Q: The target is an archaeal Tfx family DNA-binding protein.

Target sequence: MARRKYGLLTEEQYEVLKLRIQGLTQKKIAEILKTSRENVAVVERRAKRNIRLAEETLKAYKELLAITKVEIKEGTHLVDVPRIVINAADKVGVKLKANFTRIYDEIRFKAGECVKGTHVVKPIVILIYKNGDVEVLKCY

Starting minibinder: PSKEEIREAIRILKKILEGGIISADKATEMLRNGEGDEKELRELIRALKEAMDKTHEAIIRLEKRLKQ

Backbone model:
């Protein structure tokens, strides 16, 4: 089993991703690592799959930690979103710590591509924790 | 004030809040693009957010009155 230094990524997967982030093509990486471009493509694909699995695992874990979650539907006006979150928190007896602009900023930072102008254009999931904190998940 | 007057006040406050969002988004975009005076833009954004939080609190208080 690979060491935990890179989590789910093997050393080869990490090195390939590193060179890709530096702007190198798969062909150039293959030349450097003395392998085929096809092999570099396989390693990169497996590395990206491992990244997606880790992200999905972390998301699932956060959903387990949350006392509830709420989905903000497409078409929702942003001015209404904090009220929707407050109502969801009330149903489970939680008083939110987050004010309007905190929820708004979290949406822009985490789910900005799900908003156009002042309206939601893709569903947004917001987690509510028992201590009153909220977390906006990236567009789901 | 009557329930209808309360509903009208909520509508007005929501429009003010929408305007705040638009203004804060514009100022934030300008800051990211390096347009305008950074110090003035950061101060404007802070003031807009403070006003938006207060506007929202007023909306919540008024909505509670409609349920009574």
């Amino acid at each position: 089993m690979a060491r935990r230094k890179y989590g789910l990524l093997t050393e080869e997967q990490y090195e390939v991703l590193k060179l890709r982030i530096q702007g190198l093509t798969q062909k150039k990486i293959a030349e450097i690592l003395k392998t085929s471009r096809e092999n570099v493509a396989v390693v990169e694909r497996r590395a990206k799959r491992n990244i997606r699995l880790a992200e999905e695992t972390l998301k699932a874990y956060k959903e387990l930690l949350a006392i509830t979650k709420v989905e903000i539907k497409e078409g929702t006006h942003l001015v209404d979103v904090p009220r929707i979150v407050i109502n969801a928190a009330d149903k489970v007896g939680v008083k939110l710590k987050a004010n309007f602009t905190r929820i708004y900023d979290e949406i822009r930072f985490k789910a900005g591509e799900c908003v156009k102008g002042t309206h939601v254009v893709k569903p947004i999931v917001i987690l509510i924790y028992k201590n009153g904190d909220v977390e906006v998940l990236k567009c789901y | 004030p009557s329930k209808e007057e309360i509903r009208e006040a909520i509508r007005i406050l929501k429009k003010i809040l929408e305007g705040g969002i638009i203004s804060a988004d514009k100022a934030t975009e300008m800051l990211r693009n390096g347009e305008g005076d950074e110090k003035e833009l950061r101060e404007l954004i802070r003031a807009l957010k403070e006003a938006m939080d207060k506007t929202h609190e007023a909306i919540i208080r008024l909505e509670k009155r409609l349920k009574q």

All structures and effects on binding here are computed predictions, not laboratory measurements.

Is the binder's Lys49→Arg plus Glu63→His bad news for binding?

A: No, good news: predicted binding rises, and both mutations carry forward. Arg49 keeps lysine's packing on target Thr101 and salt bridge to target Asp105. His63 replaces a salt bridge to target Arg83 with a hydrogen bond and packing. Neither mutation can be credited alone.

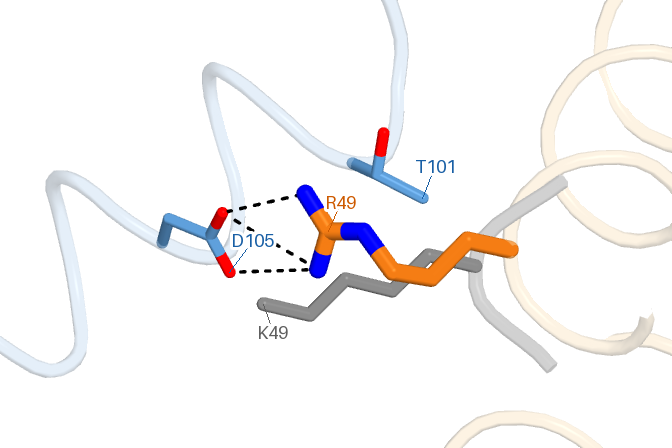
Lys49→Arg beside target Thr101 and Asp105, with the old side chain gray, the new orange and target residues blue. In every panel, a dashed line is a polar contact in that particular model; the discussion ignores those that don't recur across predictions.

Q: Imagine the running best with only Ile60→Tyr changed. How does its affinity compare?

A: Predicted affinity is lower. Ile60 rests against target Arg83 and Ile86. Tyrosine keeps Ile86 and hydrogen-bonds to target Asp90, but both it and binder His56 lose their packing on Arg83, which may outweigh the new bond.

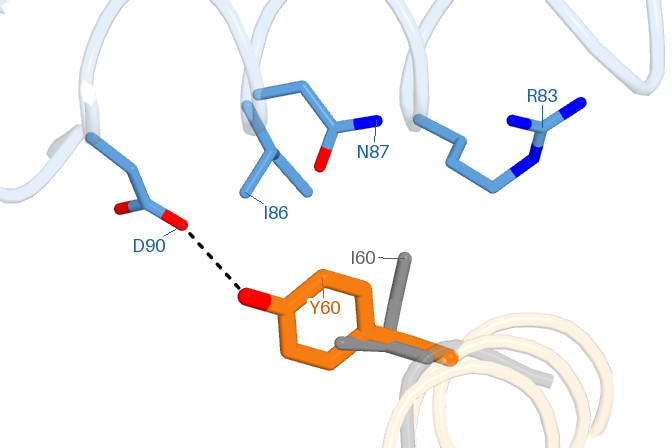
Ile60→Tyr with target Arg83, Ile86 and Asp90.

Q: Does the variant with Glu18→His and Arg49→Glu bind more tightly than the running best?

A: No, modelled binding is weaker. His18 touches target His77 and Thr118 without glutamate's hydrogen bonds to them. Glu49 puts a negative charge beside target Asp105, where arginine forms a salt bridge. Either the repulsion or the missing bonds could be responsible.

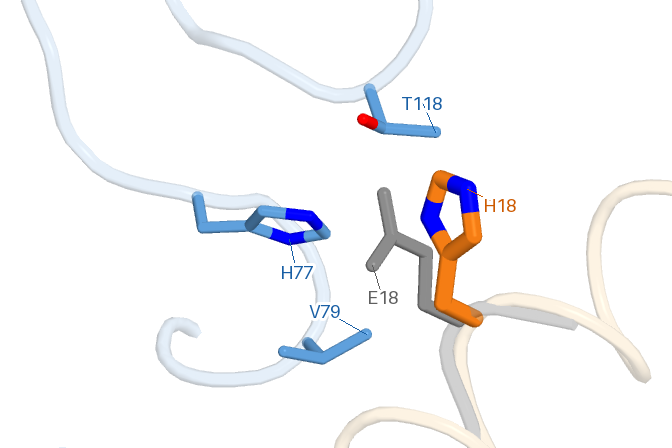
Glu18→His with target His77, Val79 and Thr118.

Q: What happens to binding with Glu18→His and Asp53→Tyr?

A: Predicted binding decreases sharply. The variant cannot be placed reliably, so its contacts are unknown. In the running best, Glu18 hydrogen-bonds to target His77 and Thr118, and Asp53 to target Asn99, Thr101 and the backbone of Phe100 and Thr101. Bulky tyrosine probably cannot reproduce that network, though His18 may contribute.

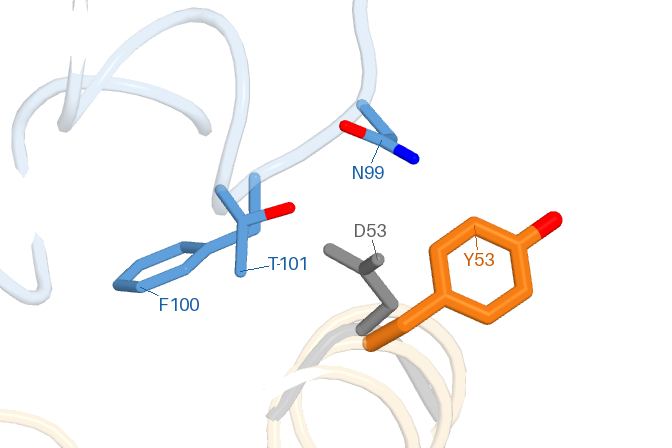
Asp53→Tyr laid onto the earlier pose, with target Asn99, Phe100 and Thr101.

Q: Is the Lys14→Arg variant going to bind worse?

A: No, it is predicted to bind better and becomes the running best. Both side chains form a salt bridge with target Asp80. Arginine gives up lysine's contact with target Val79, but also avoids its closeness to the positive target Arg83, plausibly easing repulsion.

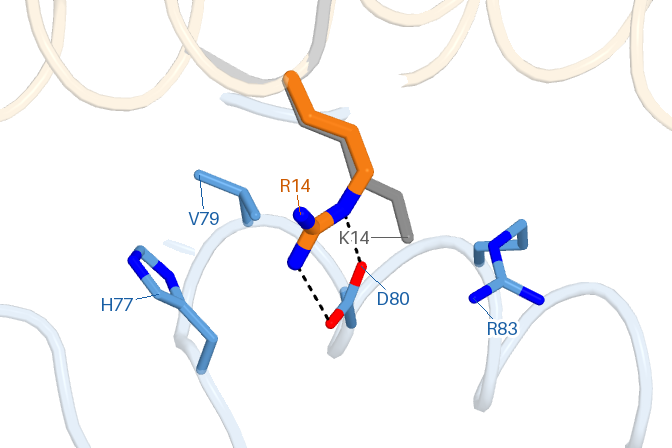
Lys14→Arg with target Val79, Asp80 and Arg83.

Q: Is His56→Trp an upgrade or a downgrade?

A: A predicted downgrade. Tryptophan keeps histidine's contacts with target Pro82, Arg83 and Phe100 and adds Ile86, but binder His63 loses its hydrogen bond to Arg83. The larger ring may disturb that neighbouring interaction.

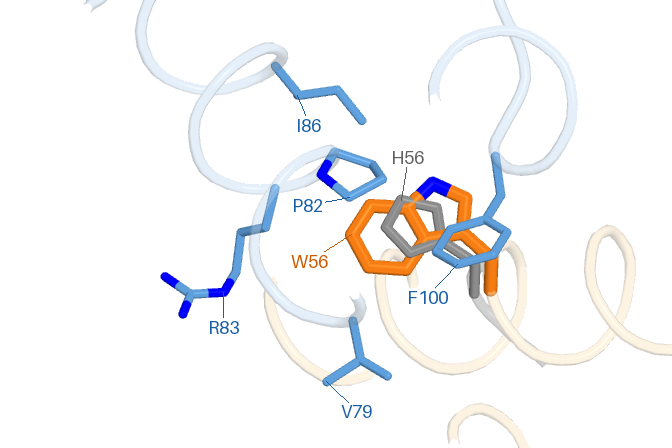
His56→Trp with target Pro82, Arg83, Ile86 and Phe100.

Q: Is Thr28→Lys bad news for binding?

A: No, computed binding rises, and Lys28 joins the running best. Threonine has no lasting contact with the target, whereas the longer, positive lysine reaches target Asp105. That new salt bridge likely helps, and binder Asp25, Arg49 and His56 also gain contacts.

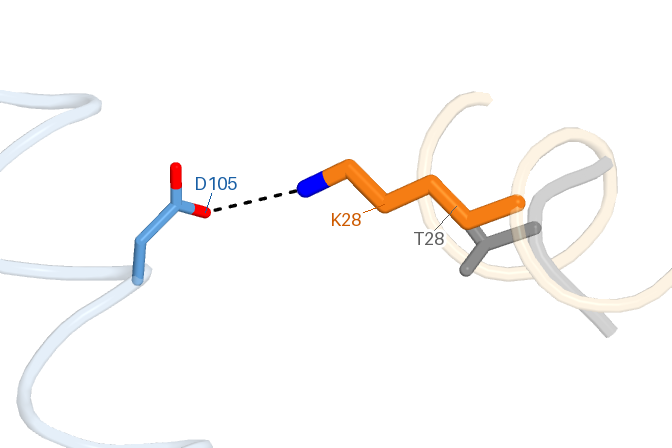
Thr28→Lys with target Asp105.

Q: Suppose only Met52→Glu differs from the running best. How does affinity compare?

A: Expected affinity is far lower, with no dependable bound arrangement. Met52 lies against target Phe100 and Thr101. Burying a charge beside that aromatic ring would probably be costly, since glutamate must shed its surrounding water.

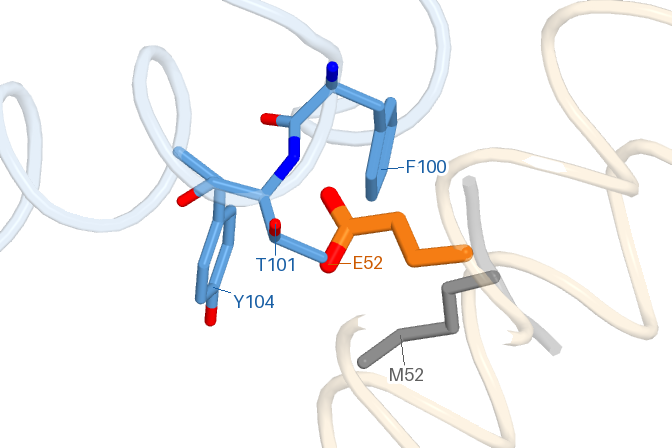
Met52→Glu laid onto the earlier pose, with target Phe100, Thr101 and Tyr104.

Q: Does the Asp53→Ile variant bind more tightly?

A: No, predicted binding is much weaker, and the binder's placement is uncertain. Isoleucine's side chain cannot make aspartate's hydrogen bonds to the target's Asn99 to Thr101 stretch. Together with the tyrosine variant, this suggests that the site needs a compact hydrogen-bond acceptor.

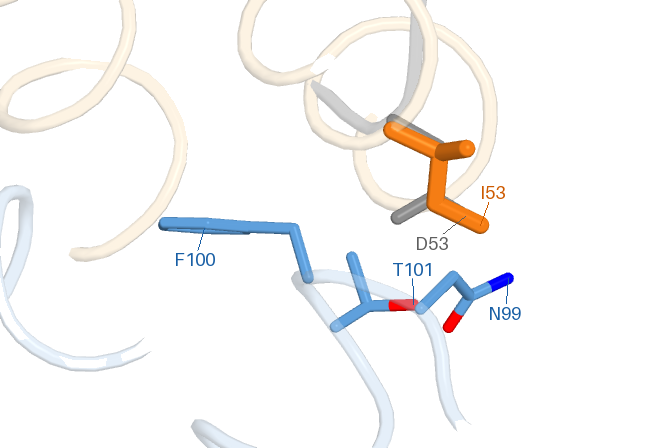
Asp53→Ile laid onto the earlier pose, with target Asn99, Phe100 and Thr101.

Q: What happens to binding with Met52→Leu?

A: It decreases greatly in the prediction. Leucine holds neither of methionine's contacts with target Phe100 and Thr101, and binder Asp25 and Arg49 lose hydrogen bonds. Being nonpolar seems insufficient here; methionine's reach and flexibility may matter too.

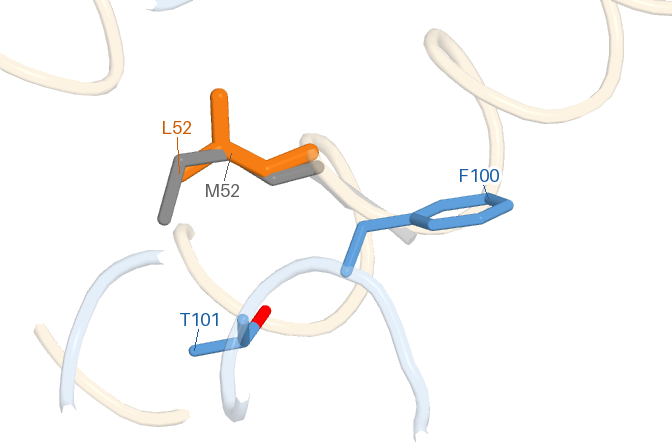
Met52→Leu with target Phe100 and Thr101.

Q: Will Arg14→Leu with Ile59→Ala bind worse?

A: Yes, far worse by prediction, with no trustworthy pose. Leucine cannot replace Arg14's salt bridge to target Asp80. Ile59 only grazes target Arg83, but shrinking it might affect the binder's own packing, so the cause stays unresolved.

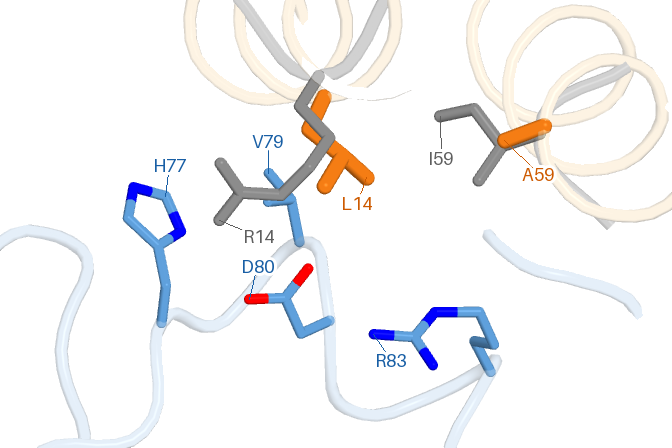
Arg14→Leu and Ile59→Ala laid onto the earlier pose, with target Asp80 and Arg83.

Q: Is Arg49→Thr an upgrade or a downgrade?

A: Neither: it is a predicted sideways move, and Arg49 stays. Threonine still touches target Thr101 but lacks the hydrogen bond to it and the salt bridge to target Asp105. That bridge appears dispensable, perhaps because binder Lys28 also pairs with Asp105.

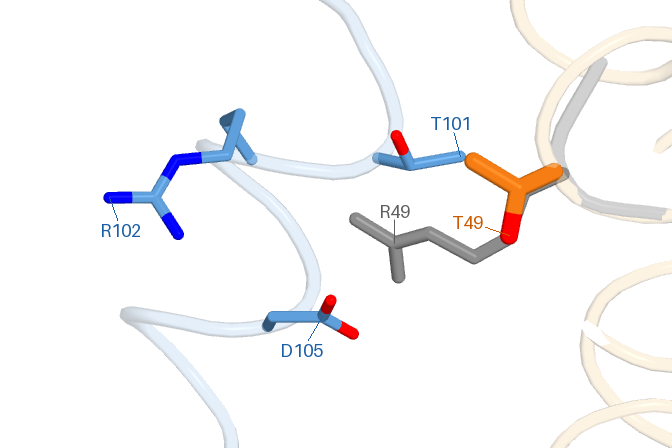
Arg49→Thr with target Thr101, Arg102 and Asp105.

Q: Is Leu17→Ala bad news?

A: Yes, modelled binding suffers badly. Leucine spans target Val79 and Phe100, while alanine reaches only Val79. Binder Ile21 also leaves Phe100, and binder Glu18 and Asp25 lose hydrogen bonds. Contacts gained elsewhere apparently cannot offset a gap in the hydrophobic centre.

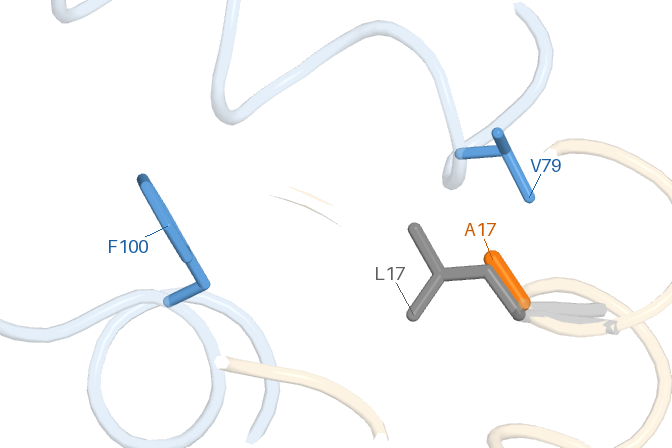
Leu17→Ala with target Val79 and Phe100.

Q: Picture the running best with just Ile21→Phe. How does affinity compare?

A: Computed affinity is much lower. Isoleucine sits against target Phe100 and Tyr104. Phenylalanine keeps Tyr104 but trades Phe100 for target Leu78 and Val79, and binder Glu18 loses its hydrogen bond to target His77. The ring may be too large to fit as isoleucine does.

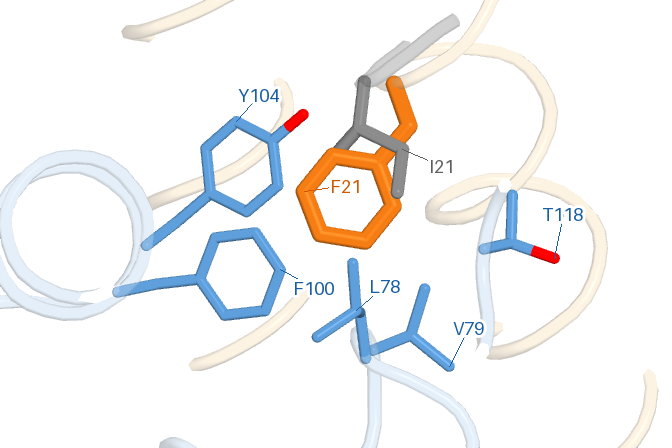
Ile21→Phe with target Leu78, Val79, Phe100 and Tyr104.

Q: Does Leu17→Ile with His56→Tyr bind more tightly?

A: No, predicted binding is far weaker. Ile17 still meets target Val79 and Phe100, and Tyr56 retains histidine's contacts with target Pro82, Arg83 and Phe100, so these do not explain the drop. Binder Ile22, Asp25 and Arg49 lose contacts, hinting at a subtly altered fit.

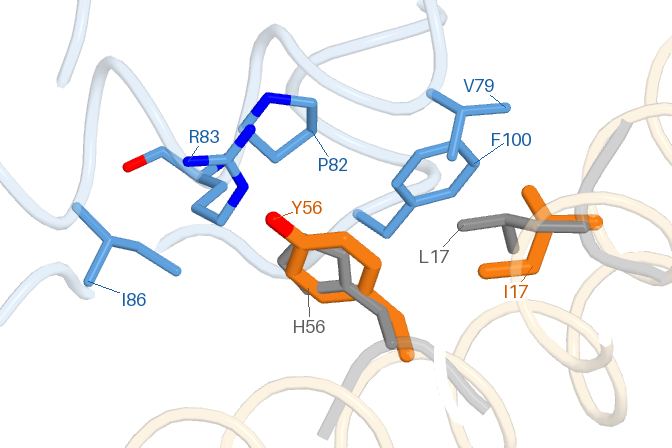
His56→Tyr and Leu17→Ile with target Val79, Pro82, Arg83 and Phe100.

Q: What happens with Arg14→Lys and Arg49→Lys?

A: Expected binding falls steeply. The salt bridges to target Asp80 and Asp105 survive, but Lys14 again sits near the positive target Arg83, and Lys49 lacks the hydrogen bond to target Thr101. Binder Glu18, Asp25 and His56 also lose contacts. The earlier single mutations point toward position 14, though this pair cannot settle it.

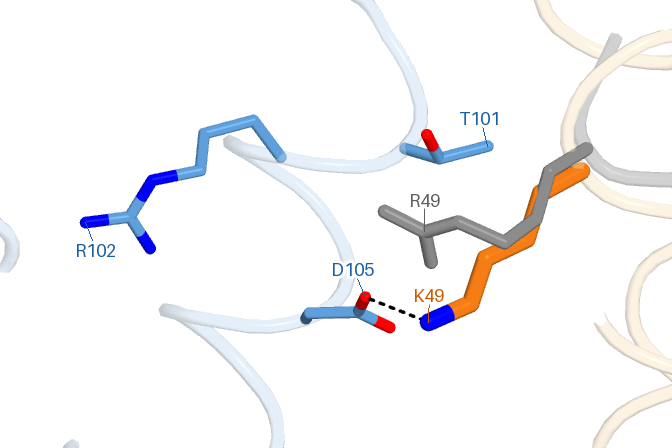
Arg49→Lys with target Thr101, Arg102 and Asp105.

Q: Which design is best overall?

A: The one carrying Lys14→Arg, Thr28→Lys, Lys49→Arg and Glu63→His. It is predicted to bind far better than the start, with a confidently modelled interface.

Final sequence: PSKEEIREAIRILRKILEGGIISADKAKEMLRNGEGDEKELRELIRALREAMDKTHEAIIRLHKRLKQ

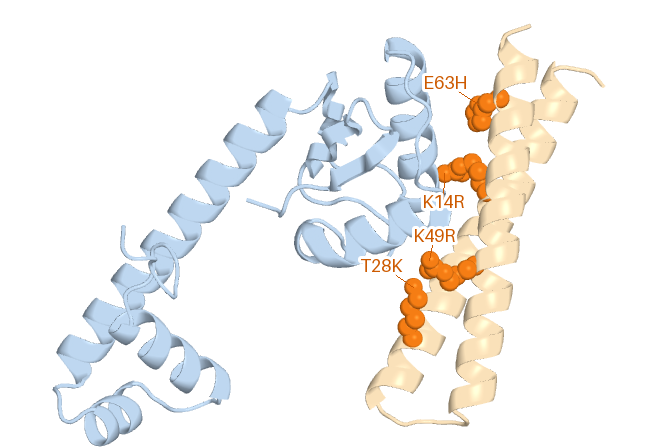
The final complex, with the target pale blue, the binder pale orange and side chains that differ from the start as orange spheres.

Q: What does this target want from a binder?

A: The predictions favor a closely fitted nonpolar centre around target Phe100, supplied by binder Leu17, Ile21 and Met52, with His56 alongside. Next to it, they favor a small acceptor, binder Asp53, bonding to target Asn99, Thr101 and the nearby backbone.

Around the edge, they favor complementary charges: binder Arg14 for target Asp80, binder Lys28 for target Asp105 and, though never varied, binder Asp25 for target Arg108. Binder Glu18 hydrogen-bonds to target His77, while binder Ile60 and His63 lie against target Arg83. Binder position 49 accepts arginine or threonine when Lys28 is present.

They disfavor shortening or charging the central nonpolar side chains, larger rings at binder positions 21, 56 and 60, and probably like charges near target Arg83 or Asp105. Even a conservative swap such as Met52→Leu is best avoided when it gives up contact with target Phe100.